User: What is the starting design, and how does it sit on its target?

Expert: It is a nanobody against a YbhB/YbcL family Raf kinase inhibitor-like protein.

Target: MRRLVLVSAGLLSVLVAQGAEMDLNSQAFRPGGMIPAKYTCDGADISPPLTLPDPPAGTKSFALIMDDPDAPVGTWVHWVIWNIPATTRALEENIPKTASLPNGARQGTNDFKRIGYGGPCPPSGTHRYFFKLYALDTTLNLPPETTKSVLEDTMRGHILVQADLIGKYTR

Starting nanobody: QVQLQESGGGLVQPGGSLRLSCAASGSISDLSVVGWYRQAPGKQREPVAISLSAGTLRYAEPVKGRFTISRDNAQNKVYLQMNSLKPEDTAVYYCWLFRLPTMRHSWGQGTQVTVSS

Modelled complex:
Amino acid sequence: MRRLVLVSAGLLSVLVAQGAEMDLNSQAFRPGGMIPAKYTCDGADISPPLTLPDPPAGTKSFALIMDDPDAPVGTWVHWVIWNIPATTRALEENIPKTASLPNGARQGTNDFKRIGYGGPCPPSGTHRYFFKLYALDTTLNLPPETTKSVLEDTMRGHILVQADLIGKYTR
Amino acid sequence: QVQLQESGGGLVQPGGSLRLSCAASGSISDLSVVGWYRQAPGKQREPVAISLSAGTLRYAEPVKGRFTISRDNAQNKVYLQMNSLKPEDTAVYYCWLFRLPTMRHSWGQGTQVTVSS
Repeated sequence: MRRLVLVSAGLLSVLVAQGAEMDLNSQAFRPGGMIPAKYTCDGADISPPLTLPDPPAGTKSFALIMDDPDAPVGTWVHWVIWNIPATTRALEENIPKTASLPNGARQGTNDFKRIGYGGPCPPSGTHRYFFKLYALDTTLNLPPETTKSVLEDTMRGHILVQADLIGKYTR
Repeated sequence: QVQLQESGGGLVQPGGSLRLSCAASGSISDLSVVGWYRQAPGKQREPVAISLSAGTLRYAEPVKGRFTISRDNAQNKVYLQMNSLKPEDTAVYYCWLFRLPTMRHSWGQGTQVTVSS
């Protein structure tokens, strides 16, 4: 009658794959954690701070799409932004809600029918919010009314690597 | 603040029909998202039928082909036509309005629908 609780700690081999090429993080919440109300419709409704990784060689720009697949209508698009300079390592909180940013980045139209960031605003329950960062081998020439679908179509064939950050919010 | 009031609930036999109405106290614009949620005993409130701008409609799988949402923005009304009702459709039905670009949610008080022999 012998059993070993020992099976040791071998728990981490999977974590290596997660960070293999590119990681996106925020100082405001942990991956899979709750997004503070400050960044939602229950607060100031401003974009959270994001820490951008070193991209792979050949990266000319970043693009980012934030969306909610748990919305009652299907995926709800919260943020569309592209032409973030490849040298960018942080997006400070409260990115202006304008089509053009001082660093040369551009913002498109979200599903709230506004340009720039629109925060979590679920009707009820807990929703997941995906911040999807793309390292691109080009810059993009797109108009200010650009939506998620137009950005995705234009990025096709130019994506070097993608990183996801997931936050949650409950109402 | 927009107030919502549901009506048209009641008791109906399996296979029957009901039409729910929702009256809004203020304007329902073309940008607004409107819909119906339901909550069965012991369950979480769930979406049933949603009308987005530009006529896009979404239905929960259990109600597809049986339920039809419609809206009359001029009259500030939202409707749910429920056909071929089943006992599992028994719930309190809530009208829901999401106003854009302000991101404001409004809920009705609910109307009971009971499908029973």

Numbering runs sequentially along each chain, not by an antibody scheme. The binder's CDR3 lies across the target's Trp76, Phe112 and Pro123, while CDR2 meets target Pro72 and Val73. Apart from Trp76, on a strand, the site is mostly loops. All structures and binding effects here are computed, not measured, and may be mistaken.

User: What does Val33 to Thr do in the binder's CDR1?

Expert: It ranks far worse. Val33 rests against target Trp76, and with Thr there is no reliable pose. The two are similar in size, so a hydroxyl probably suits that ring less than a methyl does.

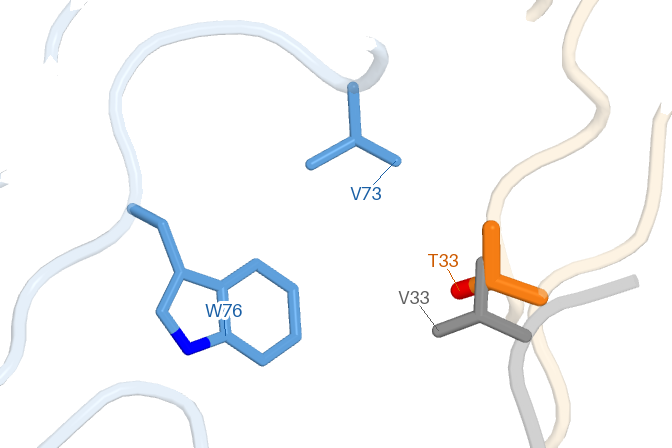
Val33 to Thr beside target Val73 and Trp76, with the old side chain gray, the new one orange and target residues blue. Each close-up shows one of several predicted models, with close polar atoms joined by dashes; the text counts only contacts that most of the models share.

User: And Leu100 to Tyr, in CDR3?

Expert: This also ranks far worse. Leu100 touches target Trp76 and Phe112, and the variant's placement is uncertain. A long, rigid phenol may not fit there.

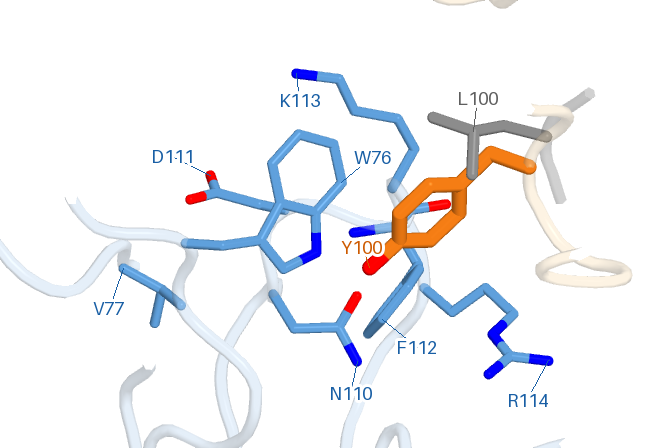
Leu100 to Tyr, laid onto the earlier pose, near target Trp76, Phe112 and Lys113.

User: What about Trp96 to Phe with His105 to Asn?

Expert: The pair ranks far worse, with no dependable pose. Trp96 spans target Pro72 and Pro123, while His105 hydrogen-bonds to target Arg171 and the Cys121 backbone. Smaller side chains may fall short, though either substitution could be responsible.

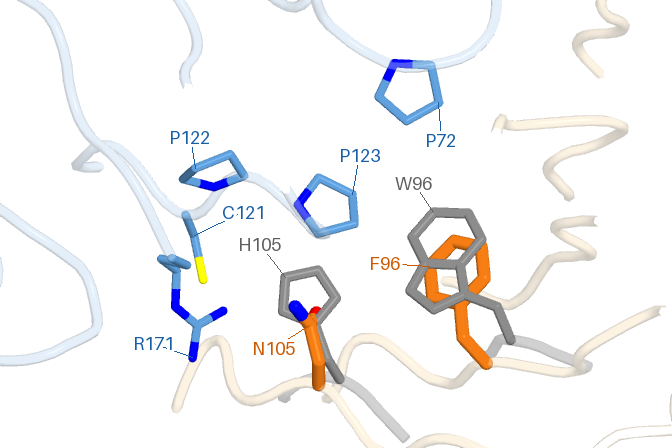
Trp96 to Phe and His105 to Asn near target Pro72, Cys121, Pro123 and Arg171.

User: How does Leu52 to Tyr fare in CDR2?

Expert: It ranks far worse. Leu52 leans on target Val73, and Tyr leaves the docking unresolved, suggesting little room for bulk.

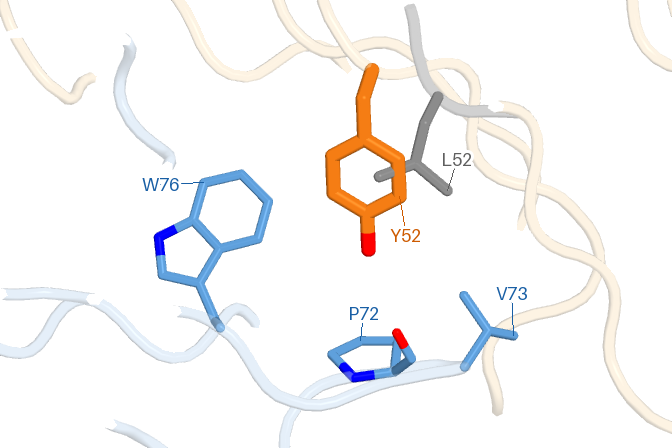
Leu52 to Tyr near target Pro72, Val73 and Trp76.

User: And Leu52 to Pro?

Expert: That ranks better and becomes the reference, the design to beat. Pro only grazes target Val73, and binder Pro47 loses target Pro72, so contacts don't explain the gain. Proline may steady the loop or relieve crowding.

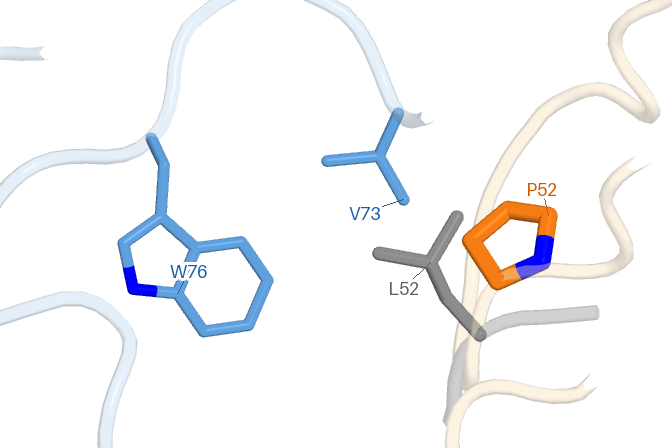
Leu52 to Pro near target Val73 and Trp76.

User: What if CDR3 takes Phe98 to Met, Pro101 to Ile and Met103 to Leu?

Expert: Together they rank far worse and cannot be placed reliably. In the reference, Phe98 meets target Trp76 and Phe112, Pro101 meets target Arg114, and Met103 reaches target Cys41, Asp45, Phe112 and Cys121. Losing the aromatic ring may matter, but this step doesn't isolate it.

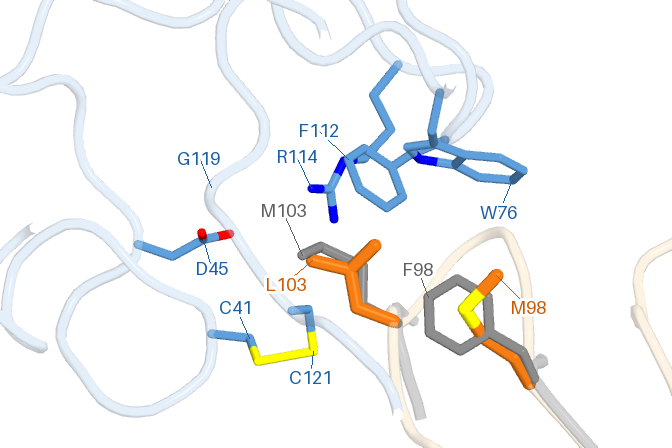
Phe98 to Met and Met103 to Leu near target Trp76, Phe112 and Cys121.

User: How about Ile50 to Leu, Arg58 to Glu and Leu100 to Ile?

Expert: The result ranks far worse, without a trustworthy pose. Ile50 sits on target Pro72, and Arg58 hydrogen-bonds to the target's Val73 backbone. The charge reversal, or altered branching at 50 or 100, could be the cause.

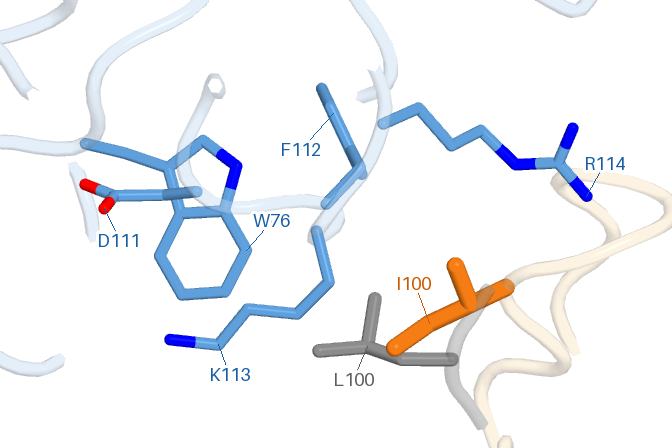
Leu100 to Ile near target Trp76, Phe112 and Lys113.

User: What does Phe98 to Trp do?

Expert: It ranks far worse. Trp still touches target Trp76 and Phe112, but binder Val33 slips from Trp76 to target Val73, Leu100 loses Phe112, and Pro101 loses target Arg114. The larger ring seems to displace its neighbors.

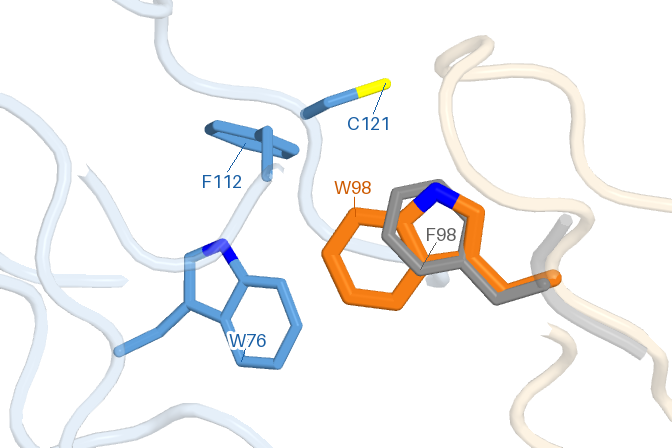
Phe98 to Trp near target Trp76, Phe112 and Cys121.

User: And Ala54 to Glu with Pro101 to Ile?

Expert: This step ranks better, and both are carried forward. Ala54 has no lasting contact, whereas Glu forms a salt bridge with target Lys113, which binder Leu100 now also touches. Ile101 trades packing on target Arg114 for a backbone hydrogen bond to it, plausibly because it has the amide hydrogen proline lacks. Either could drive the gain.

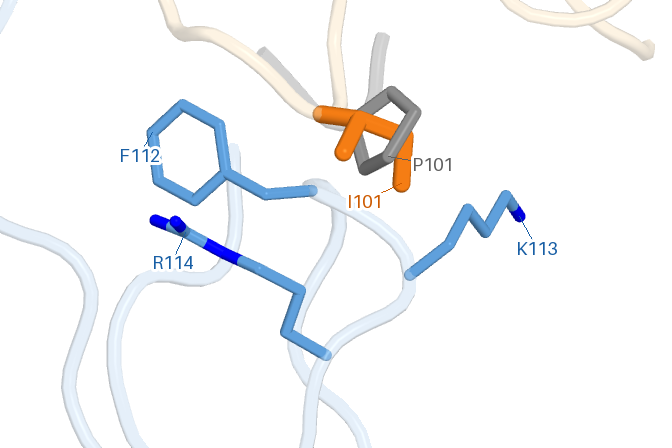
Pro101 to Ile near target Phe112, Lys113 and Arg114.

User: What comes of Leu31 to Val, Ile50 to Leu and Phe98 to Trp?

Expert: They rank far worse, and the pose is uncertain. Leu31 only brushes target Lys113, and Ile50 contacts target Pro72. Trp98 has already hurt on its own, so the other two are hard to judge.

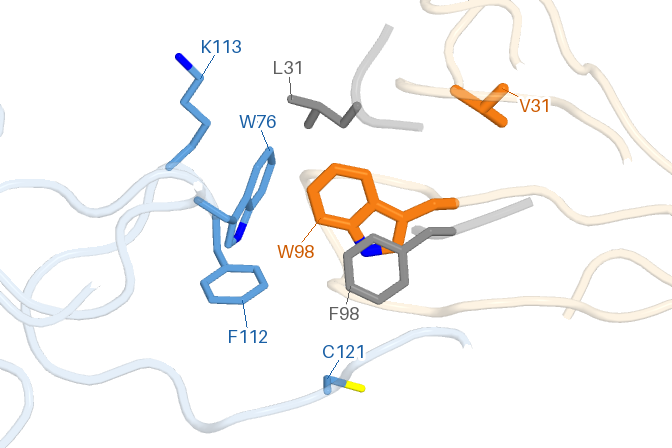
Leu31 to Val and Phe98 to Trp near target Trp76, Phe112 and Lys113.

User: Suppose Phe98 to Thr comes with Leu100 to Phe?

Expert: That ranks far worse. Thr98 makes no stable contact, and Phe100 touches target Val73 and Trp76, leaving Phe112 and Lys113. The binder's Glu54 salt bridge and Val33 packing also disappear. A ring at 100 apparently cannot replace the one at 98.

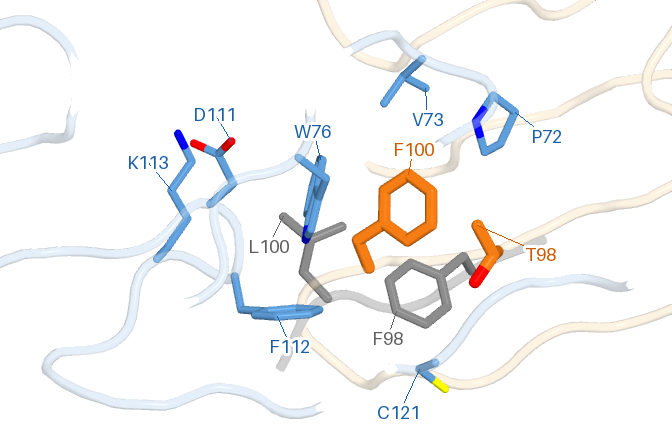
Phe98 to Thr and Leu100 to Phe near target Val73, Trp76 and Phe112.

User: And Trp96 to Glu, Leu100 to Asp and Met103 to Tyr?

Expert: The trio ranks far worse, with no settled placement. Acids replace side chains that cover the target's prolines and aromatic rings, and burying charge there is probably costly. Tyr103 may add crowding.

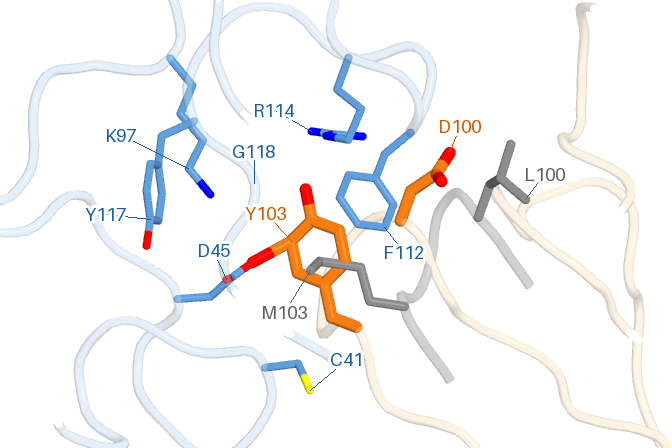
Leu100 to Asp and Met103 to Tyr near target Asp45, Phe112 and Arg114.

User: What about Met103 to Tyr with His105 to Asp?

Expert: Again the design ranks far worse, and its pose is unclear. Asp might pair with target Arg171, but it lacks the ring His105 lays against target Pro122 and Pro123. Tyr may also be too bulky for Met103's place beside target Phe112.

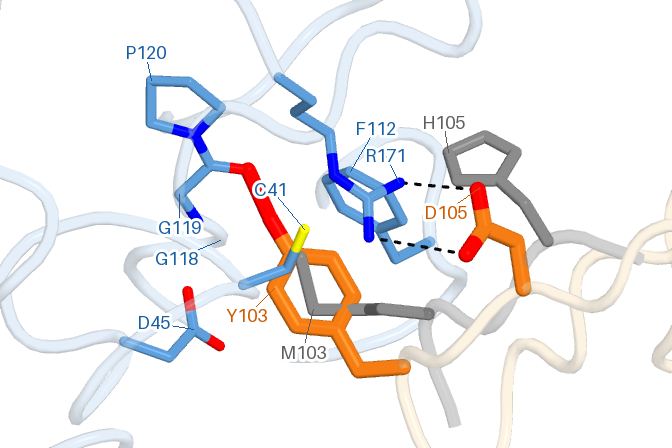
Met103 to Tyr and His105 to Asp near target Asp45, Phe112 and Arg171.

User: Does Leu57 to Met matter?

Expert: It ranks about the same, so the reference stays. Neither side chain at this CDR2 position has a persistent target contact.

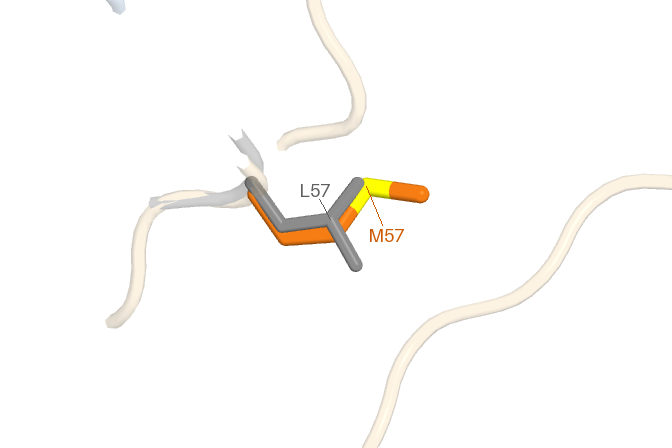
Leu57 to Met, with no target residue close enough to draw.

User: How do Pro52 to Leu and Met103 to Arg fare?

Expert: They rank worse. Leu52 touches target Val73 and Trp76, and Arg103 gains a salt bridge with target Asp45. However, binder Glu54 loses target Lys113, and Phe98 loses Trp76. The new contacts seem not to repay those losses, and the step undoes an earlier gain at 52.

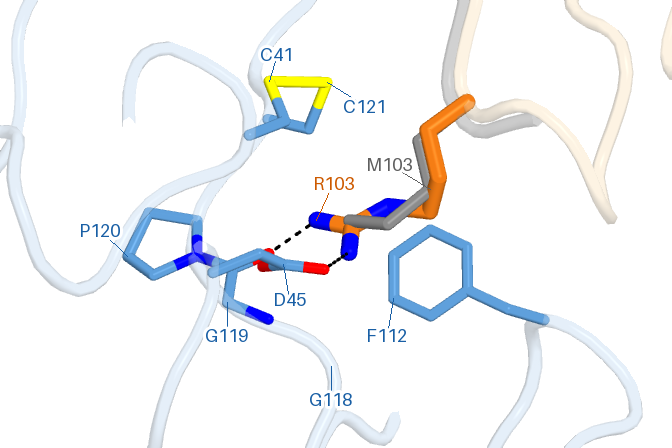
Met103 to Arg near target Asp45, Phe112 and Gly119.

User: And Ser53 to Asp, Arg99 to Asp and Met103 to Leu?

Expert: This ranks better and becomes the reference. Ser53 hardly reaches target Lys113, while Asp forms a salt bridge with it. Position 99 stays out of steady contact, and Leu103 keeps only target Phe112 and Arg114. Binder Leu100 gains a backbone hydrogen bond to Arg114, though His105 loses target Arg171. Extra negative charge plausibly suits this basic loop, but no substitution is isolated.

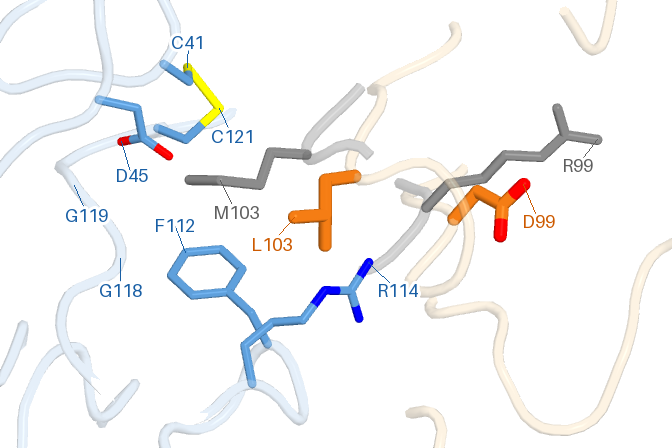
Arg99 to Asp and Met103 to Leu near target Asp45, Phe112 and Arg114.

User: What happens with Ile50 to Pro and Arg58 to Gln?

Expert: The pair ranks far worse. Position 50 shifts from target Pro72 to Val73, and Gln58 loses arginine's backbone hydrogen bond, scarcely reaching Val73. Binder Trp107 also leaves target Pro123, suggesting the whole nanobody shifts.

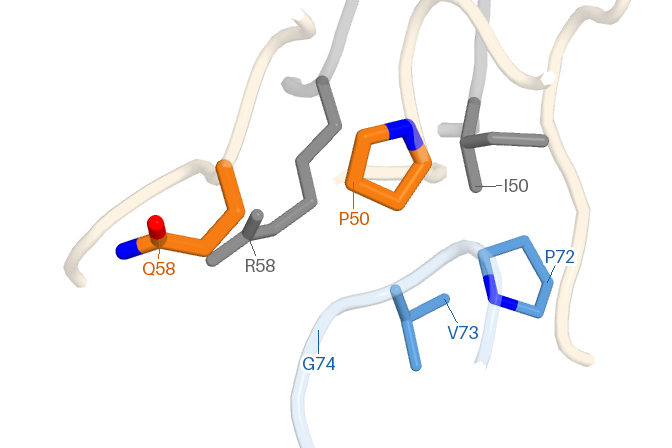
Ile50 to Pro and Arg58 to Gln near target Pro72, Val73 and Gly74.

User: And Arg58 to Glu alone?

Expert: It ranks worse. Glu still touches target Val73 but loses Gly74 and the backbone hydrogen bond, probably because a carboxylate cannot donate to a carbonyl.

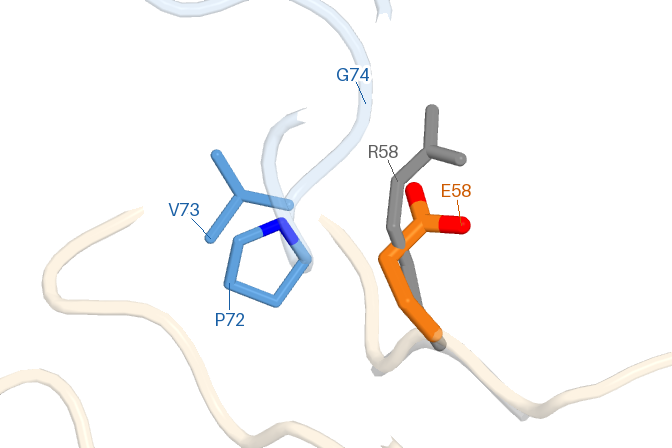
Arg58 to Glu near target Pro72, Val73 and Gly74.

User: Which design is best overall?

Expert: The one carrying Leu52 to Pro, Ser53 to Asp, Ala54 to Glu, Arg99 to Asp, Pro101 to Ile and Met103 to Leu. It ranks far better than the start, with a confidently predicted interface.

Final nanobody: QVQLQESGGGLVQPGGSLRLSCAASGSISDLSVVGWYRQAPGKQREPVAISPDEGTLRYAEPVKGRFTISRDNAQNKVYLQMNSLKPEDTAVYYCWLFDLITLRHSWGQGTQVTVSS

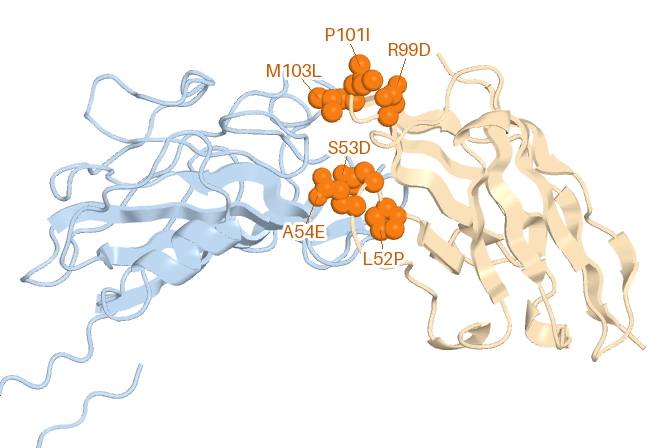
The final complex, target pale blue and binder pale orange, with side chains that differ from the start as orange spheres.

User: So what does this target want from a binder?

Expert: The predictions favor closely fitted nonpolar side chains: binder Val33, Phe98, Leu100 and Leu103 over target Trp76 and Phe112, and binder Ile50, Trp96, His105 and Trp107 against target Pro72 and Pro123. Near target Val73, they favor a compact Pro52 and a hydrogen-bond donor, Arg58. The best design also sets acids at binder 53 and 54 against target Lys113, and bonds the backbone at 100 and 101 to target Arg114.

They argue against larger rings at binder 52, 98 and 100, a polar group at 33, an acid at 58 and, less certainly, charges on the nonpolar patch.